A tryptophan sits on an exposed strand of our target, offering a partner both a backbone to pair with and a broad ring to lean against. The target is a threonyl-tRNA synthetase editing domain-containing protein from candidate division MSBL1, and the partner is a 64-residue minibinder.

Here is the target: MKLLFNHVSKFKYRATEKTKIGKGIGEDEKSGETEEALLIKICSESGDDDSTIERALEEIEDVSDQIGVEIFVLFPWAHLSQDLASPETAEEMMEELKNRLESEGFEVLKAPFGWYKEWELESKGHPISVLSRAV

And here is the starting binder: QKYEDDRIQMRFILLDAKNGKAKVIIEYDGKEYVLYLSGKSDFVEKFLIFLERFLAKLLGFSDV

Predicted complex (target, then binder):
Amino acid sequence: MKLLFNHVSKFKYRATEKTKIGKGIGEDEKSGETEEALLIKICSESGDDDSTIERALEEIEDVSDQIGVEIFVLFPWAHLSQDLASPETAEEMMEELKNRLESEGFEVLKAPFGWYKEWELESKGHPISVLSRAV
Amino acid sequence: QKYEDDRIQMRFILLDAKNGKAKVIIEYDGKEYVLYLSGKSDFVEKFLIFLERFLAKLLGFSDV
């Protein structure tokens, strides 16, 4: 799994059109917006499993502890890797990460898998505002 | 000038994922500079990530 972290002062998205692999989504999932958050661009890779989820959560918590955020944005981004998991696995892993972070008391905005999206981020400007991880 | 770099704000915007339209907005010293990107959707999205990483590294906003 590849992760790209961005400490943002603002993030927003709007799902515009379903792709071939997309499913119907609720109106509440079609758009979302946050002020300060940790934006996590996520690419699930071939061979990712439950141990990958545990390692990803360790990295996410380490980064969030250093910057002190209470809000996460989970954003699917297949362009981080050349060795992609199946769409089904990628969607399941995104949902599992969301559920795990919420169970710890964090607020989580999850962008829908399988949709074209318009989005905007405003990056923070400190030494750990943009971090890359491979788990 | 790290302190002058704190006067730089960056916004990365995907305007149209399907048709490959994006822009980057850099605010420096009260002025806005806009770069428009157009091309194949995969390329535009990959190039935005490259710019995000590249500018972050250049400006000292990254661990890499």

That tryptophan is W119. The binder's first strand runs beside it, with binder M10, F12 and L14 making backbone hydrogen bonds to target S123, L121 and W119. The binder's helix stretches from target W77 and H79 to the region around target V130. Every structure and effect we will discuss comes from computation, with nothing measured by experiment. Each candidate carries replacements in the binder and is compared with the working design, our best up to that point.

We begin with R11Y+F61S, which our model suggests hinders recognition of the target. On the strand, tyrosine gains a hydrogen bond to target E122 but gives up arginine's salt bridge to target E120. At the helix's end, F61 lay against target G125 and H126 and paired with the backbone of S129 and V130, whereas serine only grazes that region. Either loss could be responsible.

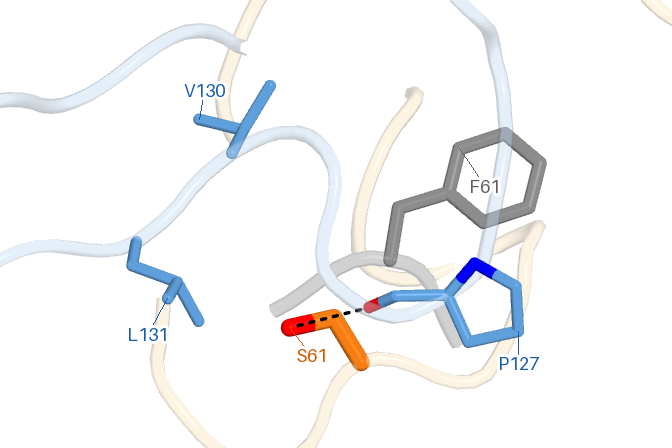
F61S near target P127, V130 and L131, with the old binder laid onto the new pose, the old side chain gray, the new one orange and target residues blue. In every panel, a dashed line is a polar contact in that particular model; some don't hold up in repeat predictions, and the text doesn't count them.

With L14I+F61I, the binder is expected to bind less tightly. Isoleucine 14 keeps the backbone bond and contact with target W119 and also reaches E118. Isoleucine 61, however, finds no lasting contact, so a greasy side chain alone does not seem to reproduce phenylalanine's fit.

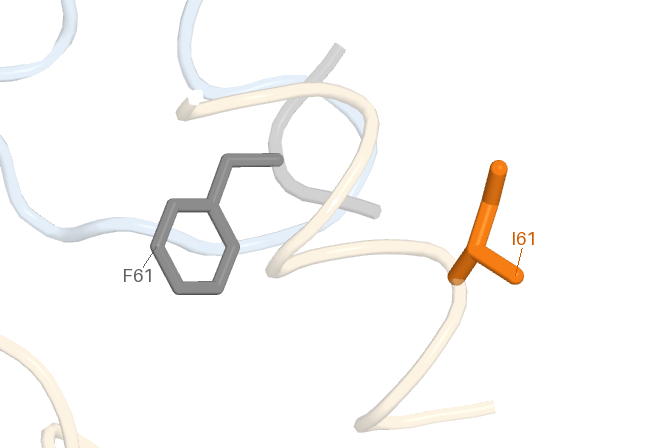
F61I, with the old binder laid onto the new pose and no target residue near enough to draw.

What D16Y+E45N produces, by prediction, is weaker binding. Binder D16 only brushed target E118, while tyrosine rests on target W119 and bonds to its backbone. In the helix, asparagine stays against target W77 and H79, as glutamate did. But the binder shifts, and its loop residues A17 and K18 lose contacts with target Y116 and E17, respectively. A new contact may be paid for elsewhere.

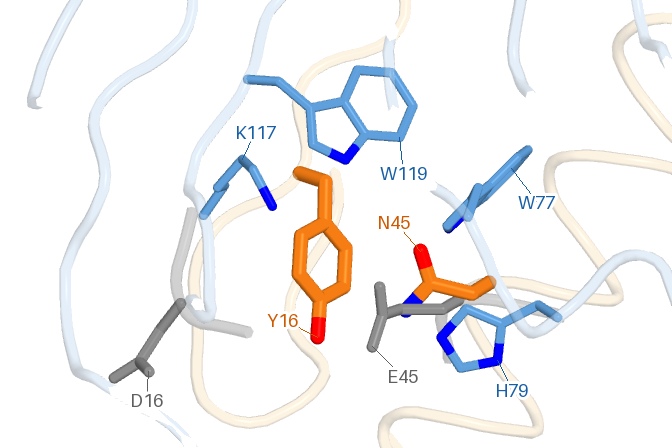
D16Y+E45N with target W77, H79, K117 and W119.

The L14Y+E45N mutant should bind less avidly than the working design. Tyrosine keeps leucine's contacts with target W119, and asparagine adds a hydrogen bond to target H79, although binder K46 leaves that histidine. The contacts do not clearly explain the decline.

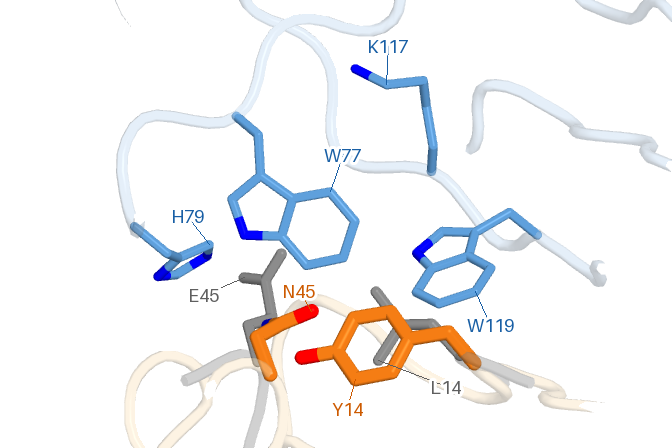
L14Y+E45N with target W77, H79, K117 and W119.

Following E45K+I49F, the modelled complex shows severely impaired binding. Binder E45 lay against target W77 and H79, and binder I49 against target W77 and L80. Now the binder cannot be placed reliably at all. Reversing a charge and adding a ring on neighboring helical turns may be more than this patch can accommodate.

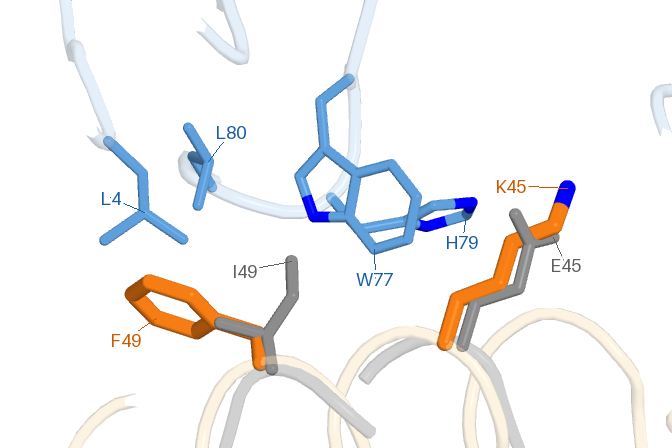
E45K+I49F with target L4, W77, H79 and L80.

Our model suggests that F12N+D42V greatly hinders recognition, again leaving no trustworthy arrangement to inspect. Binder F12 covered target W119 and L121, and binder D42 touched target H79. A small polar amide is plausibly a poor substitute on that hydrophobic surface, though valine may share the blame.

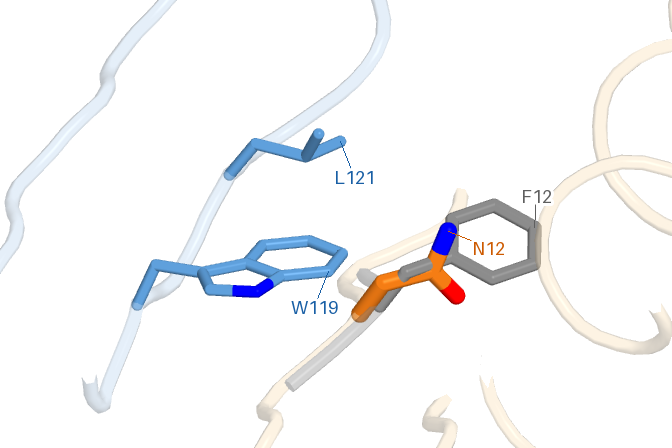
F12N with target W119 and L121.

With Q9K+D63K, the binder is expected to bind more tightly. Lysine 9, like glutamine, only skims target E122. Lysine 63 gives up aspartate's contact with target L131 and salt bridge to target R133, and has no stable partner. The binder settles differently, with its E45 hydrogen bonding to target W77, its E52 bonding to target S123, and its I49 reaching target L4. The benefit may come from this resettling, or from added positive charge near an acidic target. We carry both replacements into the working design.

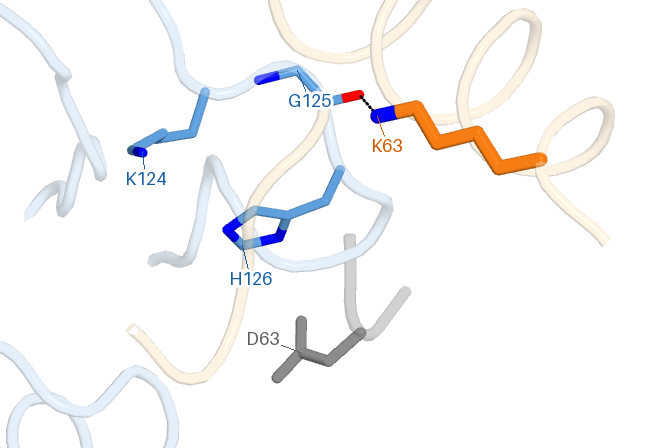
D63K near target K124, G125 and H126, with the old binder laid onto the new pose.

What Y3E+E45K produces in the model is weaker binding. In the working design, binder Y3 rests on target H126 and I128, and glutamate lets go of that loop. Lysine 45 still touches target W77 and H79 but loses the hydrogen bonds to both. That makes chemical sense, since a carboxylate can accept hydrogen bonds from ring NH groups and a charged lysine cannot.

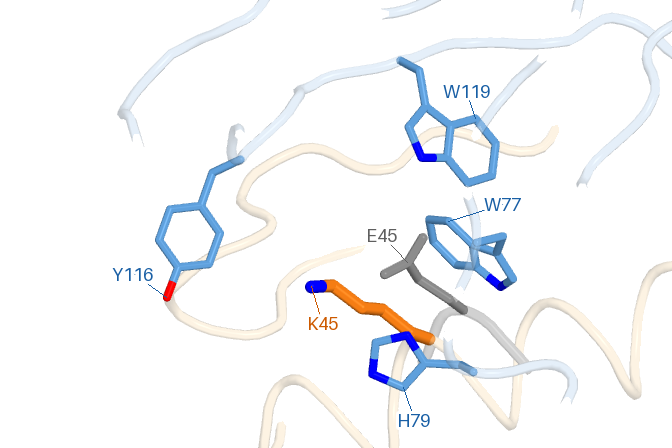
E45K with target W77, H79, Y116 and W119.

The S41V+R53K mutant should bind less avidly than the working design. Helix position 41 stays clear of the target either way, and lysine 53 keeps arginine's contact with target V130 and hydrogen bond to S132. The contacts leave this result unexplained.

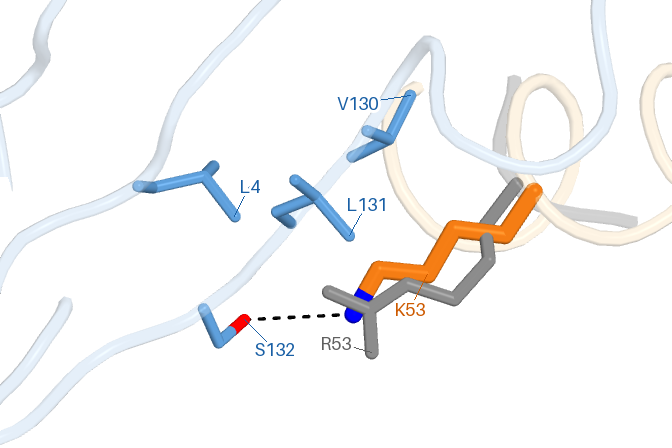
R53K with target L4, V130, L131 and S132.

Following Y3N+E45W, the complex shows much poorer predicted binding. Asparagine 3 loses tyrosine's hold on the target loop. Tryptophan 45 touches target W77 and H79 but hydrogen bonds only to the histidine, which binder D42 and K46 no longer lean on. The bulky ring may crowd out its neighbors, although the missing tyrosine could matter too.

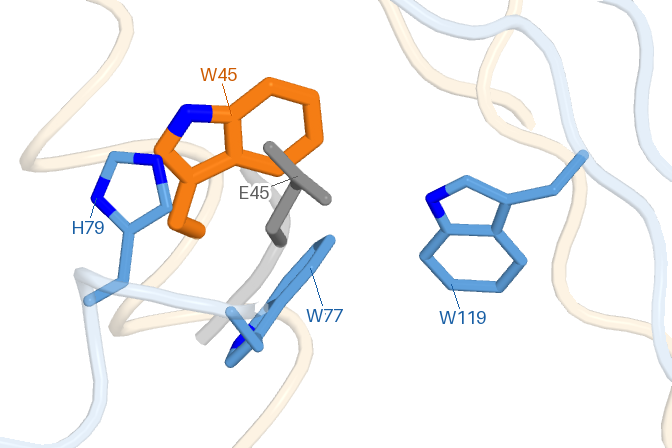
E45W with target W77, H79 and W119.

Our model suggests that I8L+I49V enhances recognition of the target. On the strand, I8 had no persistent contact, whereas leucine reaches target G125. In the helix, valine retains isoleucine's contacts with target L4 and W77 using one carbon fewer. Meanwhile binder D42 and K46 gain hydrogen bonds to target H79, and binder F12 regains a contact with target W119 that lapsed when the binder resettled. Perhaps the smaller residue lets the helix sit better, but we cannot divide the credit. Both replacements join the working design.

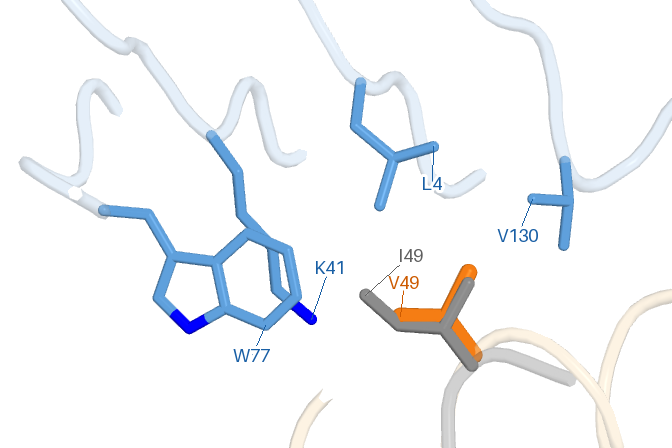
I49V with target L4, K41, W77 and V130.

With M10I+L14P, the binder is expected to bind far less tightly. Its strand slips by two residues: position 10 leaves target S123 to pair with L121, and binder L8 takes over at S123. Proline 14 abandons target W119 for K117 and E118, and binder R11 moves its salt bridge from target E120 to E118. Proline has no backbone NH to donate, which probably undermines the original pairing.

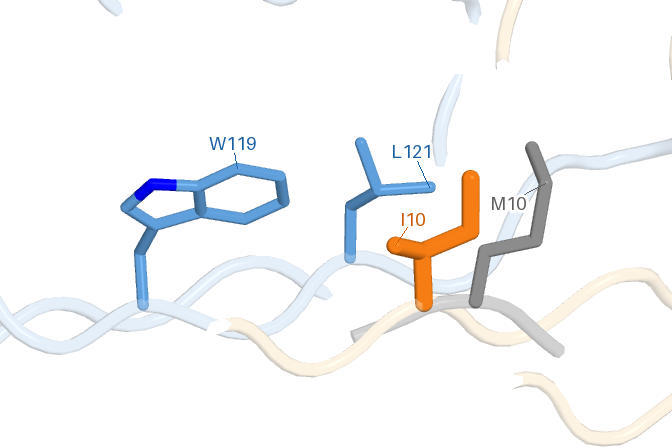
M10I with target W119 and L121, the old binder laid onto the new pose.

What L14P+K46R produces is, again by prediction, much weaker binding. Arginine 46 touches target H79 but loses lysine's bond to its backbone. Proline again leaves target W119, now for T16, K117 and E118, and the strand slips in the same way. Seeing that slip with a different accompanying replacement points to proline as its cause.

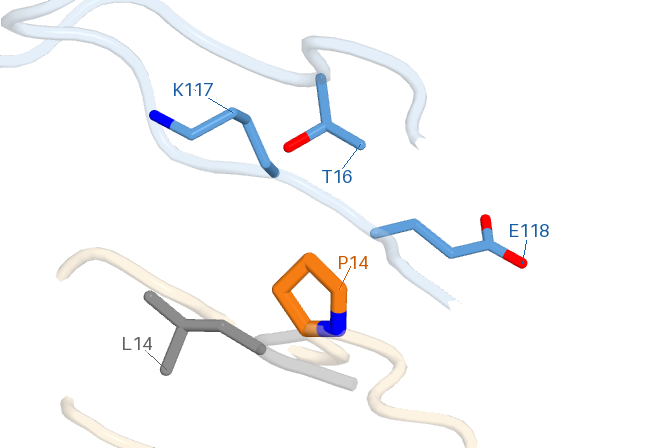
L14P with target T16, K117 and E118, the old binder laid onto the new pose.

The E4L+L14F mutant should bind less avidly than the working design. Loop position 4 remains at the fringe of target K124, and phenylalanine preserves leucine's backbone bond and contact with target W119. Binder D42 loses its hydrogen bond to target H79, but that distant change offers little explanation.

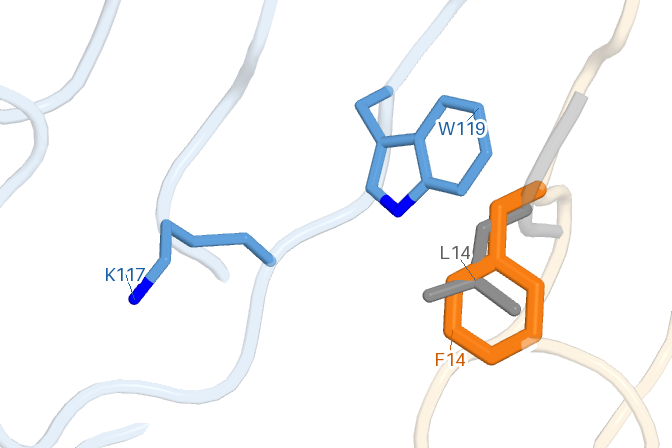
L14F with target K117 and W119.

Following L15I+F61Y, the modelled complex shows essentially unchanged binding. Strand position 15 only brushes target E118, before and after. Binder F61 by now merely skirts target P127, and tyrosine makes similarly light contact with G125 through P127. Conservative changes at the margins appear tolerated, and we keep the working design as it is.

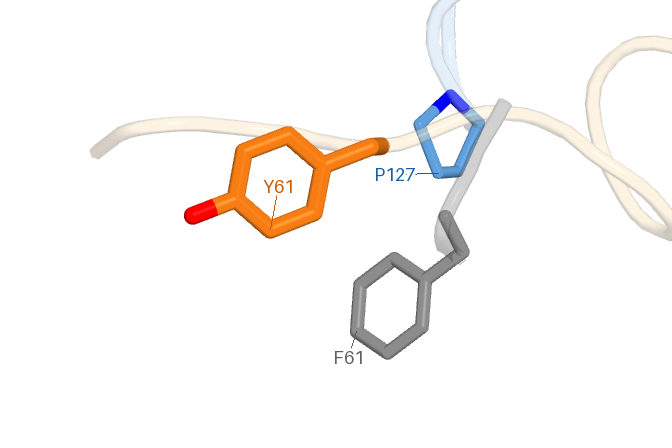
F61Y with target P127.

Our model suggests that L14S+E52A greatly hinders recognition. Serine keeps the backbone bond to target W119 and still touches it, but offers much less hydrophobic surface than leucine. In the helix, alanine removes glutamate's hydrogen bonds to target N6 and S123 and hardly reaches V130. Both changes plausibly cost something.

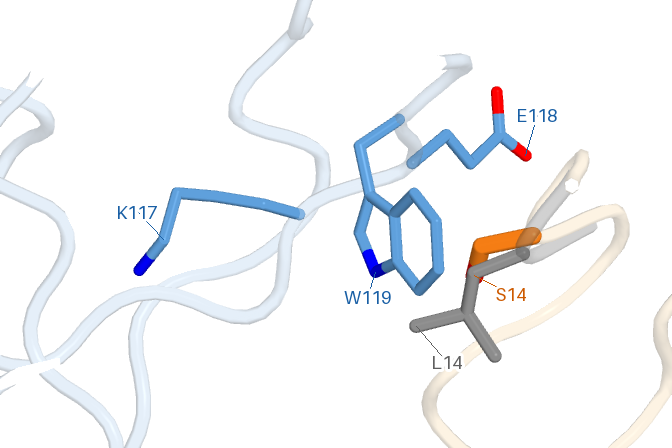
L14S with target K117, E118 and W119.

Our best design overall therefore carries I8L+Q9K+I49V+D63K. It is predicted to bind far better than the starting binder, with a confidently modelled interface.

Its sequence is: QKYEDDRLKMRFILLDAKNGKAKVIIEYDGKEYVLYLSGKSDFVEKFLVFLERFLAKLLGFSKV

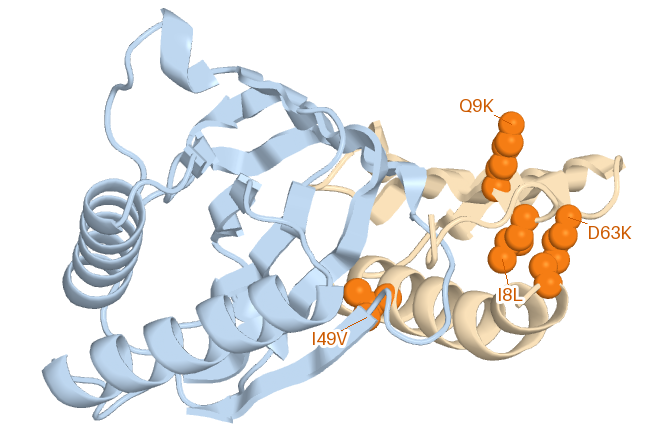
The whole final complex, with the target pale blue, the binder pale orange and side chains that differ from the start shown as orange spheres.

So what does this target want? Our replacements all came in pairs, so preferences at single positions remain inferences. The predictions favor an unbroken binder strand, with positions 10, 12 and 14 paired to target S123, L121 and W119. They favor phenylalanine at 12 and leucine at 14 against the tryptophan, and arginine at 11 opposite target E120. No candidate that replaced L14 fared as well as the design it came from.

Along the binder's helix, they favor polar residues around target H79, namely D42, E45 and K46, with E45 also bonding to target W77. Position 49 suits a compact hydrophobic residue against target L4 and W77, while E52 reaches target N6 and S123, and R53 reaches target S132. Near the target's loop, they favor tyrosine at binder position 3, leucine at 8 and an aromatic ring at 61, along with lysines at 9 and 63 that make little direct contact.

The predictions argue against proline in the pairing strand, small polar residues at 12 or 14, bulky rings at 45 or 49, and removing the carboxylates at 45 or 52. They favor keeping strand and helix seated together over gaining any one new contact.